The starting design is a nanobody modelled against a LytTr DNA-binding domain-containing protein from Spirosomataceae.

Target: MIQDRRVIHIGARTEVIAQDIILMQAEINYTLLTLTSGPQIVVAYHLGKLQERLLDHQTFIRPNRNTIINLNFVTNYDEECISINDRKIQISRRRKETISLNIENFNKTKAQYLKFEKNKVN

Starting nanobody: QVQLQESGGGLVQPGGSLRLSCAASGSILSINAMGWYRQAPGKQRELVAAILIGGEKEYADSVKGRFTISRDNAKNTVYLQMNSLKPEDTAVYYCTAFDANIKKLYWGQGTQVTVSS

In silico complex, binder last:
């Protein structure tokens, strides 16, 4: 899995590194970005446009209409919720199967990375 | 940076039990897999157990049914309960934590487990 260090333009001549985004939350007229450090950022773009710019659908997933999350920061999940950054994000009913598959694939890639790192010294 | 502190190793007789603990601290927001490796003298390092997102667990075949990995998310601590220990389990056990965001595996200093009569 390749590190996503891509810069993403979020308006007002402002850029963020995709890797620094924990989650994005839609509000009525704006989107709120939560980053690994610093204050939250308010952007005028809606989630759909931001989702297009992210491009990495294996890491950035959309569990409901109002939220995009970065799987690198997910600590736990069940059928109904994802735990990320001390928050619980509801999974919409129609997205449960897709989100479950996304997380399973993400886990498999990590397990393969762990096994590969073990064998690198050989 | 992530710091890992292991504890719980020691000397035990065959058939005995030990519980290893490892606490993670530092920049742990994207630590979403933790586990244990071991290395016996003259052998290659091997994965013993790992715990992933949602509590999914992986075990080496040689320890299945005898070892149990668990995690306390509130304490950022992973545990390895080792039962029915055998002389071949003798090794240095290393806690590991995987930072998914930068794809880096962090290692503890290791704790010695010795299974001997």
């Amino acid at each position: 899995m390749i590190q996503d260090r891509r810069v993403i333009h979020i308006g007002a001549r402002t850029e963020v590194i995709a890797q620094d985004i924990i989650l994005m939350q839609a509000e009525i007229n704006y989107t709120l970005l939560t980053l690994t450090s610093g204050p939250q950022i308010v952007v005028a773009y809606h989630l759909g446009k931001l989702q297009e710019r992210l491009l990495d659908h294996q890491t950035f997933i959309r569990p409901n209409r109002n939220t995009i999350i970065n799987l690198n920061f997910v600590t736990n999940y069940d059928e109904e919720c994802i735990s990320i950054n001390d928050r619980k994000i509801q999974i919409s009913r129609r997205r449960k199967e897709t989100i479950s598959l996304n997380i399973e694939n993400f886990n498999k890639t990590k397990a393969q990375y762990l096994k590969f790192e073990k064998n690198k010294v050989n | 940076q992530v710091q890992l502190q292991e504890s719980g190793g020691g000397l035990v007789q065959p058939g005995g039990s030990l519980r290893l603990s490892c606490a993670a601290s530092g920049s742990i927001l994207s630590i979403n897999a933790m586990g244990w490796y071991r290395q016996a003298p003259g052998k290659q390092r091997e994965l013993v157990a790992a715990i992933l997102i949602g509590g999914e667990k992986e075990y080496a075949d040689s320890v299945k049914g005898r070892f149990t990995i668990s995690r306390d998310n509130a304490k950022n601590t992973v545990y390895l309960q080792m039962n029915s220990l055998k002389p071949e389990d003798t090794a240095v056990y290393y806690c590991t934590a995987f930072d998914a965001n930068i794809k880096k595996l962090y290692w503890g200093q290791g704790t010695q487990v010795t299974v001997s009569s």

Numbering runs sequentially along each chain, without an antibody scheme. The binder's CDR1 lies near target Phe73, its CDR2 meets the helix bearing target Asn107, and its CDR3 spans that helix and the target's N-terminal region. All structures and binding effects here are computed, not measured. Each candidate is compared with its parent, the best design so far.

## Candidate 1

Problem: Is L52H likely to compromise the binder's hold?

Solution: Yes, the predicted hold is far weaker. Leu52 in CDR2 packs against target Asn107, whereas histidine yields no reliable pose. A polar ring may suit this spot poorly.

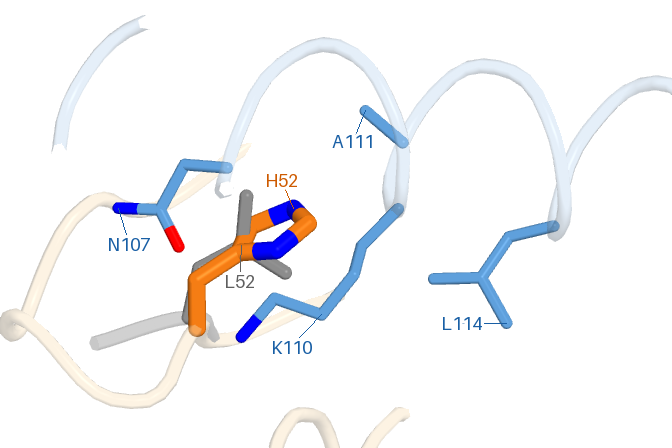
L52H overlaid on the parent's pose near target Asn107 and Lys110, with the old side chain gray, the new orange and target residues blue. The close-ups each come from a single predicted structure, whose polar contacts are dashed; the text follows the consensus of the predictions, so the two can differ.

## Candidate 2

Problem: Where does N101R belong: stronger binder, weaker binder or no change?

Solution: Essentially no change is predicted. Asn101 in CDR3 hydrogen-bonds to target Gln19 and Asn72. Arginine gives up those bonds, stays against target Phe73 and forms a salt bridge with target Asp20, apparently an even trade. The parent stays.

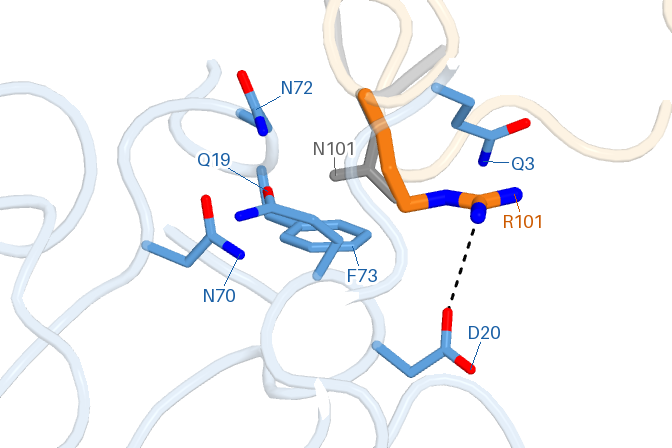
N101R near target Gln19, Asp20, Asn72 and Phe73.

## Candidate 3

Problem: Does the variant with S30T and F98Y bind more tightly or more loosely?

Solution: Neither; it is expected to bind about as well, and is set aside. In CDR1, Thr30 rests on target Phe73 as serine does. In CDR3, Tyr98 keeps phenylalanine's contacts with target Lys110 and Tyr113 and adds Leu114. Both mutations are chemically conservative.

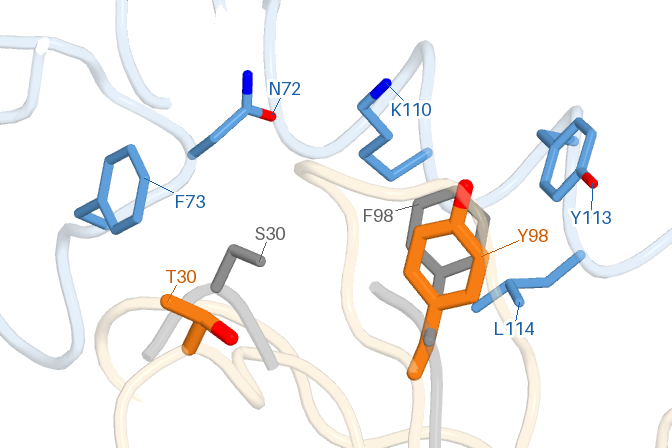
S30T and F98Y near target Phe73, Lys110, Tyr113 and Leu114.

## Candidate 4

Problem: Is binding gained or reduced with I53N?

Solution: Predicted binding is greatly reduced. Ile53 in CDR2 nestles against target Val74, Asn76, Tyr77 and Phe106, its backbone hydrogen-bonding to target Asn107. Asparagine gives no dependable pose, probably because burying an amide in this largely hydrophobic patch is costly.

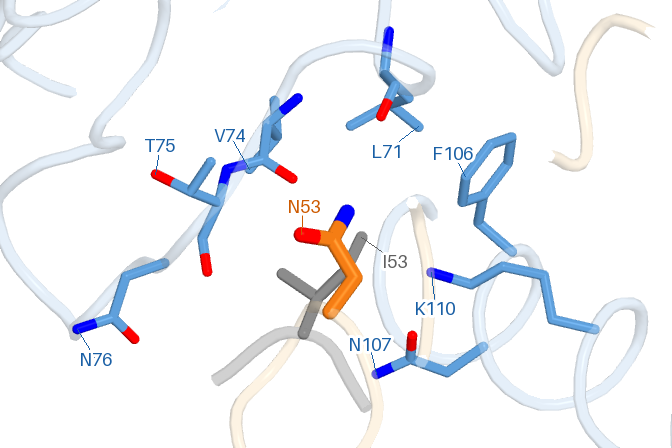
I53N overlaid on the parent's pose near target Val74, Phe106 and Asn107.

## Candidate 5

Problem: Would N101D be expected to compromise the hold?

Solution: Yes, severely, and no convincing pose emerges. Aspartate has asparagine's shape but cannot donate side-chain hydrogen bonds, which matters around target Gln19 and Asn72. Since arginine is tolerated without those bonds, negative charge near target Asp20 is the likelier problem.

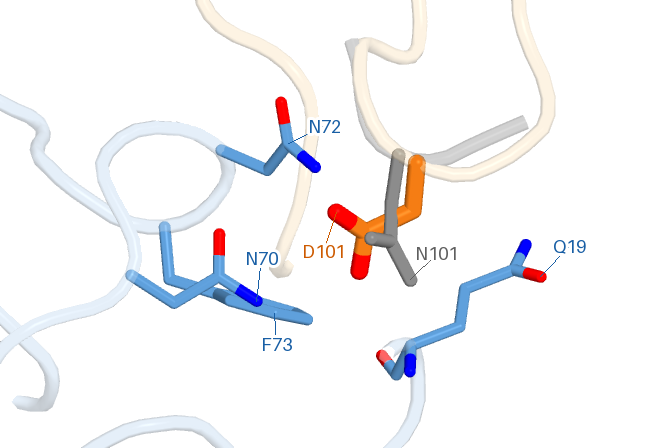
N101D overlaid on the parent's pose near target Gln19, Asn72 and Phe73.

## Candidate 6

Problem: Does G54L count as stronger, weaker or unchanged?

Solution: It is predicted to be much weaker. Gly54 in CDR2 only grazes the target strand at Thr75, Asn76 and Tyr77, and leucine leaves the placement uncertain. There may be no room for a side chain.

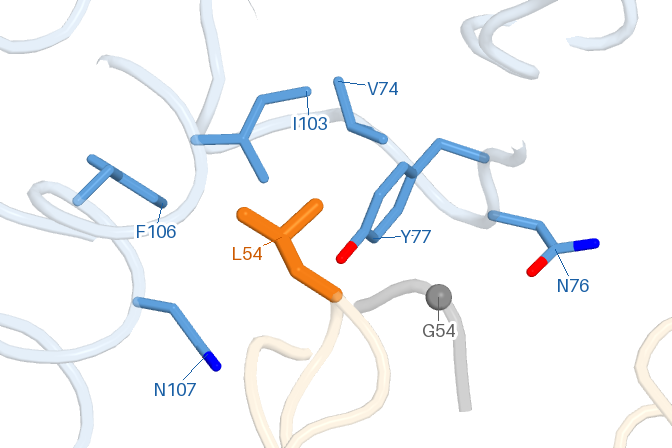
G54L near target Asn76, Tyr77 and Ile103.

## Candidate 7

Problem: Does G54N bind more tightly or more loosely than the parent?

Solution: Far more loosely in the prediction, again without a settled pose. A polar residue fares as badly as a hydrophobic one, suggesting that glycine's small size or backbone freedom is what counts.

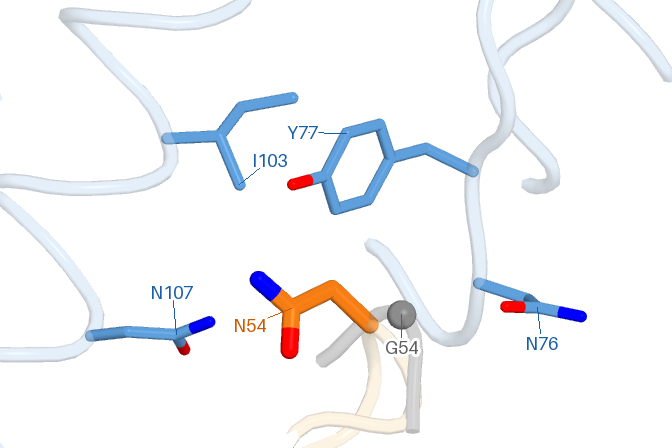
G54N overlaid on the parent's pose near target Asn76 and Tyr77.

## Candidate 8

Problem: Does F98L bring a gain or a reduction in binding?

Solution: A predicted gain, so this becomes the parent. Leu98 retains target Lys110 and Tyr113 and adds Leu114, while binder Ala100 now meets target Lys110. Tyrosine also reaches Leu114 without benefit, so a smaller aliphatic side chain may simply fit this helix face better.

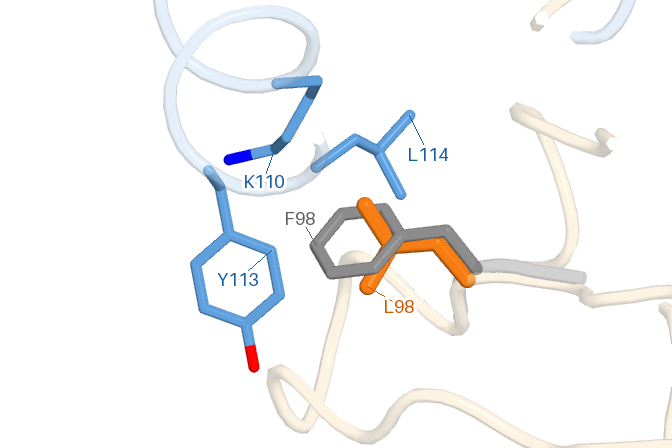
F98L near target Lys110, Tyr113 and Leu114.

## Candidate 9

Problem: Is N101R likely to compromise the new parent's hold?

Solution: Unlikely; the predicted hold is about the same. Arginine again exchanges hydrogen bonds for a salt bridge to target Asp20, this time still packing against Gln19, Asn72 and Phe73. Binder Lys103 gains packing with target Tyr113, while binder Ile53 loses target Asn76. Asn101 is kept.

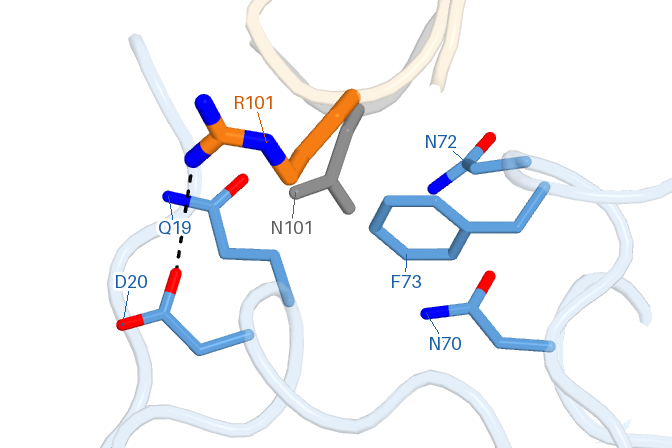
N101R near target Gln19, Asp20 and Phe73.

## Candidate 10

Problem: Which bin takes I102K with L105G: stronger, weaker or unchanged?

Solution: Weaker, by a wide predicted margin, with no reliable pose. In the parent's CDR3, Ile102 brushes target Gln19, and Leu105 brushes target Leu114 and Glu117. Such light contacts do not explain the loss, though glycine might loosen the loop.

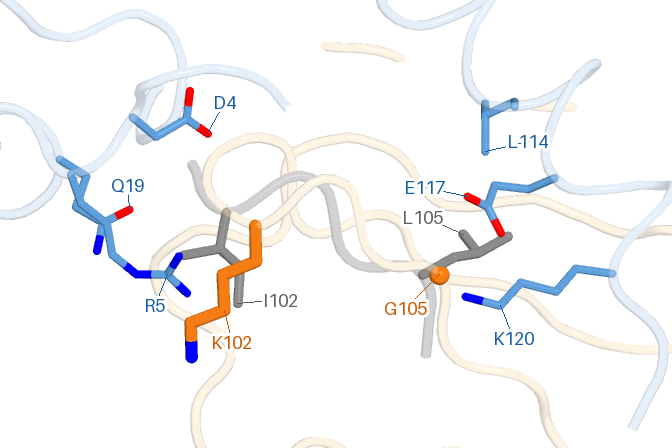
I102K and L105G near target Gln19, Leu114 and Glu117.

## Candidate 11

Problem: Is binding tighter or looser with I102R?

Solution: Neither; computed binding is similar, and the parent stays. A faint contact with target Gln19 becomes one with target Gln3. Tolerance of positive charge here casts suspicion on L105G in the previous candidate, without isolating it.

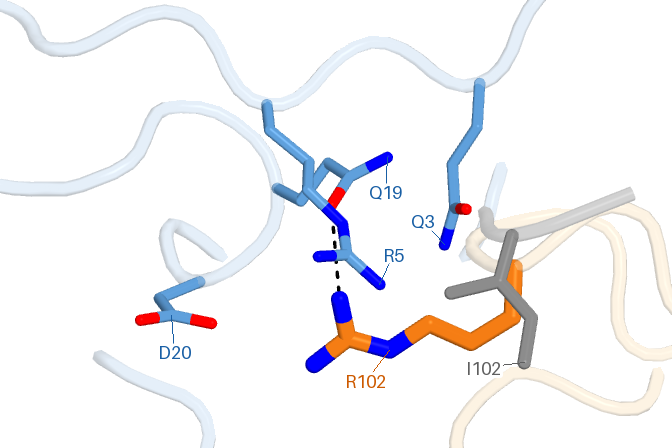
I102R near target Gln3 and Gln19.

## Candidate 12

Problem: Is binding gained or reduced with G54K and Y106Q?

Solution: It is sharply reduced in the model, and the pose is uncertain. Binder Tyr106 in CDR3 has no consistent target contact. Given the earlier replacements of Gly54, lysine crowding the target strand is a plausible cause, but Y106Q may contribute.

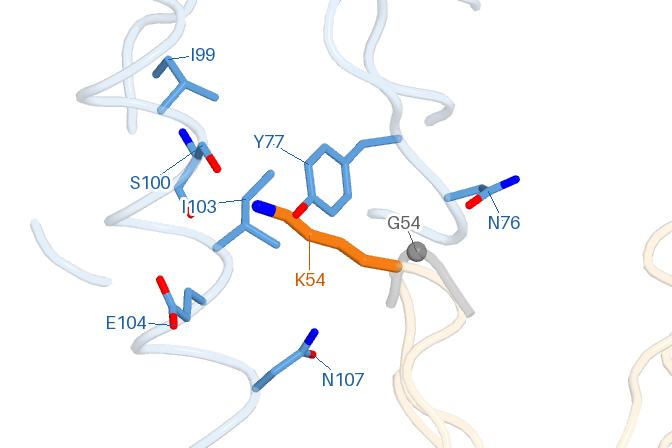
G54K overlaid on the parent's pose near target Asn76, Tyr77 and Ile103.

## Candidate 13

Problem: Would K103P likely compromise the hold?

Solution: Unlikely; the predicted hold tightens, making this the parent. Lys103 in CDR3 makes a backbone hydrogen bond to target Tyr113. Proline instead packs against target Met1, Ile2, Gln3 and Tyr113, and its ring may stiffen the loop. Target Lys110 gains hydrogen bonds from binder Asn32 and packing from Leu52, but loses binder Ala100. Binder Asn101 loses a backbone bond to target Gln19.

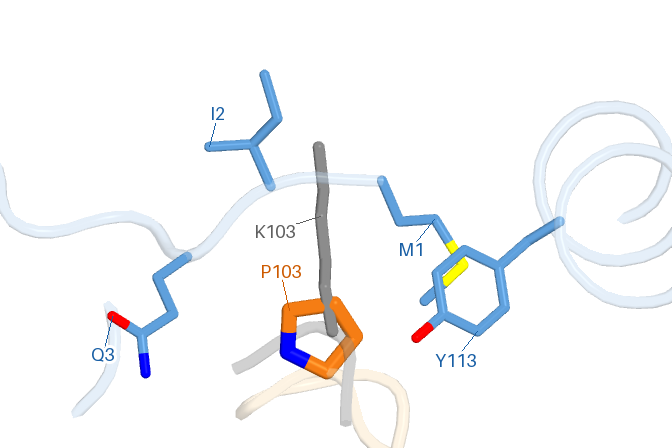
K103P near target Met1, Ile2, Gln3 and Tyr113.

## Candidate 14

Problem: Do N32R and A100L sort as stronger, weaker or unchanged?

Solution: Much weaker, by prediction, with no trustworthy pose. Asn32 in CDR1 hydrogen-bonds to target Lys110 and the backbone of Leu71, Asn72 and Val74, while binder Ala100 sits against target Asn72. Either larger residue could crowd this area, and arginine might repel Lys110; their effects cannot be separated.

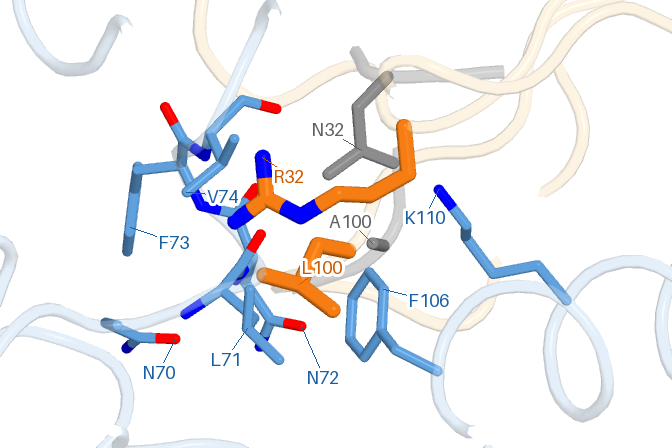
N32R and A100L overlaid on the parent's pose near target Asn72, Val74 and Lys110.

## Candidate 15

Problem: Does the variant with L52F and K104R bind more tightly or more loosely?

Solution: More tightly, as modelled, and both mutations carry forward. Phe52 extends leucine's packing on target Asn107 and Lys110 to Ala111 and Leu114. In CDR3, Lys104 skims target Tyr113, while arginine has no lasting contact. Binder Asn32 gains packing on target Phe106 but loses its bonds to Val74 and Lys110. The ring's wider coverage could explain the gain, though neither mutation is tested alone.

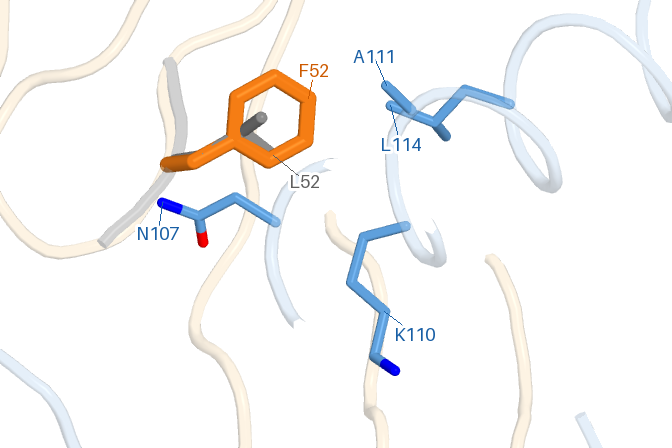
L52F near target Asn107, Lys110, Ala111 and Leu114.

## Candidate 16

Problem: Is binding gained or reduced with F52R?

Solution: Predicted binding drops steeply, and no reliable pose remains. Arginine replaces the ring lying along the target helix with a positive charge near target Lys110. Together with the histidine result, this suggests that the position needs a nonpolar side chain.

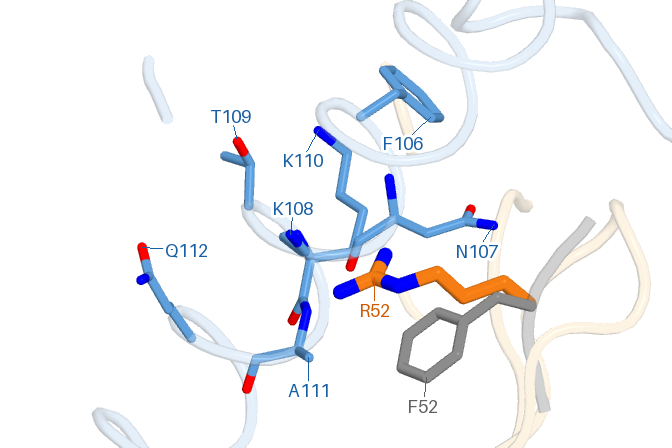
F52R overlaid on the parent's pose near target Asn107, Lys110 and Ala111.

## What the target favors

The best design is candidate 15, carrying L52F, F98L, K103P and K104R. Its modelled interface is confident, and its predicted binding is far better than the starting design's.

Final nanobody: QVQLQESGGGLVQPGGSLRLSCAASGSILSINAMGWYRQAPGKQRELVAAIFIGGEKEYADSVKGRFTISRDNAKNTVYLQMNSLKPEDTAVYYCTALDANIPRLYWGQGTQVTVSS

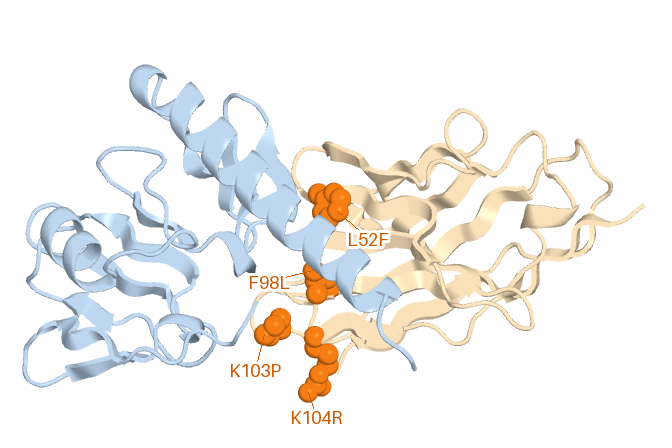
The final complex, with the target pale blue, the binder pale orange and the mutated side chains as orange spheres.

The predictions favor nonpolar packing along the target helix from Phe106 to Leu114, supplied by binder Phe52, Ile53 and Leu98, with binder Pro103 against the target's N-terminus. Binder Asn32 and Asn101 provide hydrogen bonds around target Asn72 and Gln19. Binder Tyr37, Glu56 and Glu58, never varied, add polar links to the target's Leu114 backbone, Asn107 and Lys115, respectively.

Arginine is tolerated at binder positions 101 and 102 without predicted benefit. The predictions argue against polar or charged residues at 52 and 53, negative charge at 101, and replacing Gly54. Enlarging Asn32 or Ala100, or removing Leu105's side chain, also looks risky, although that evidence comes only from paired mutations.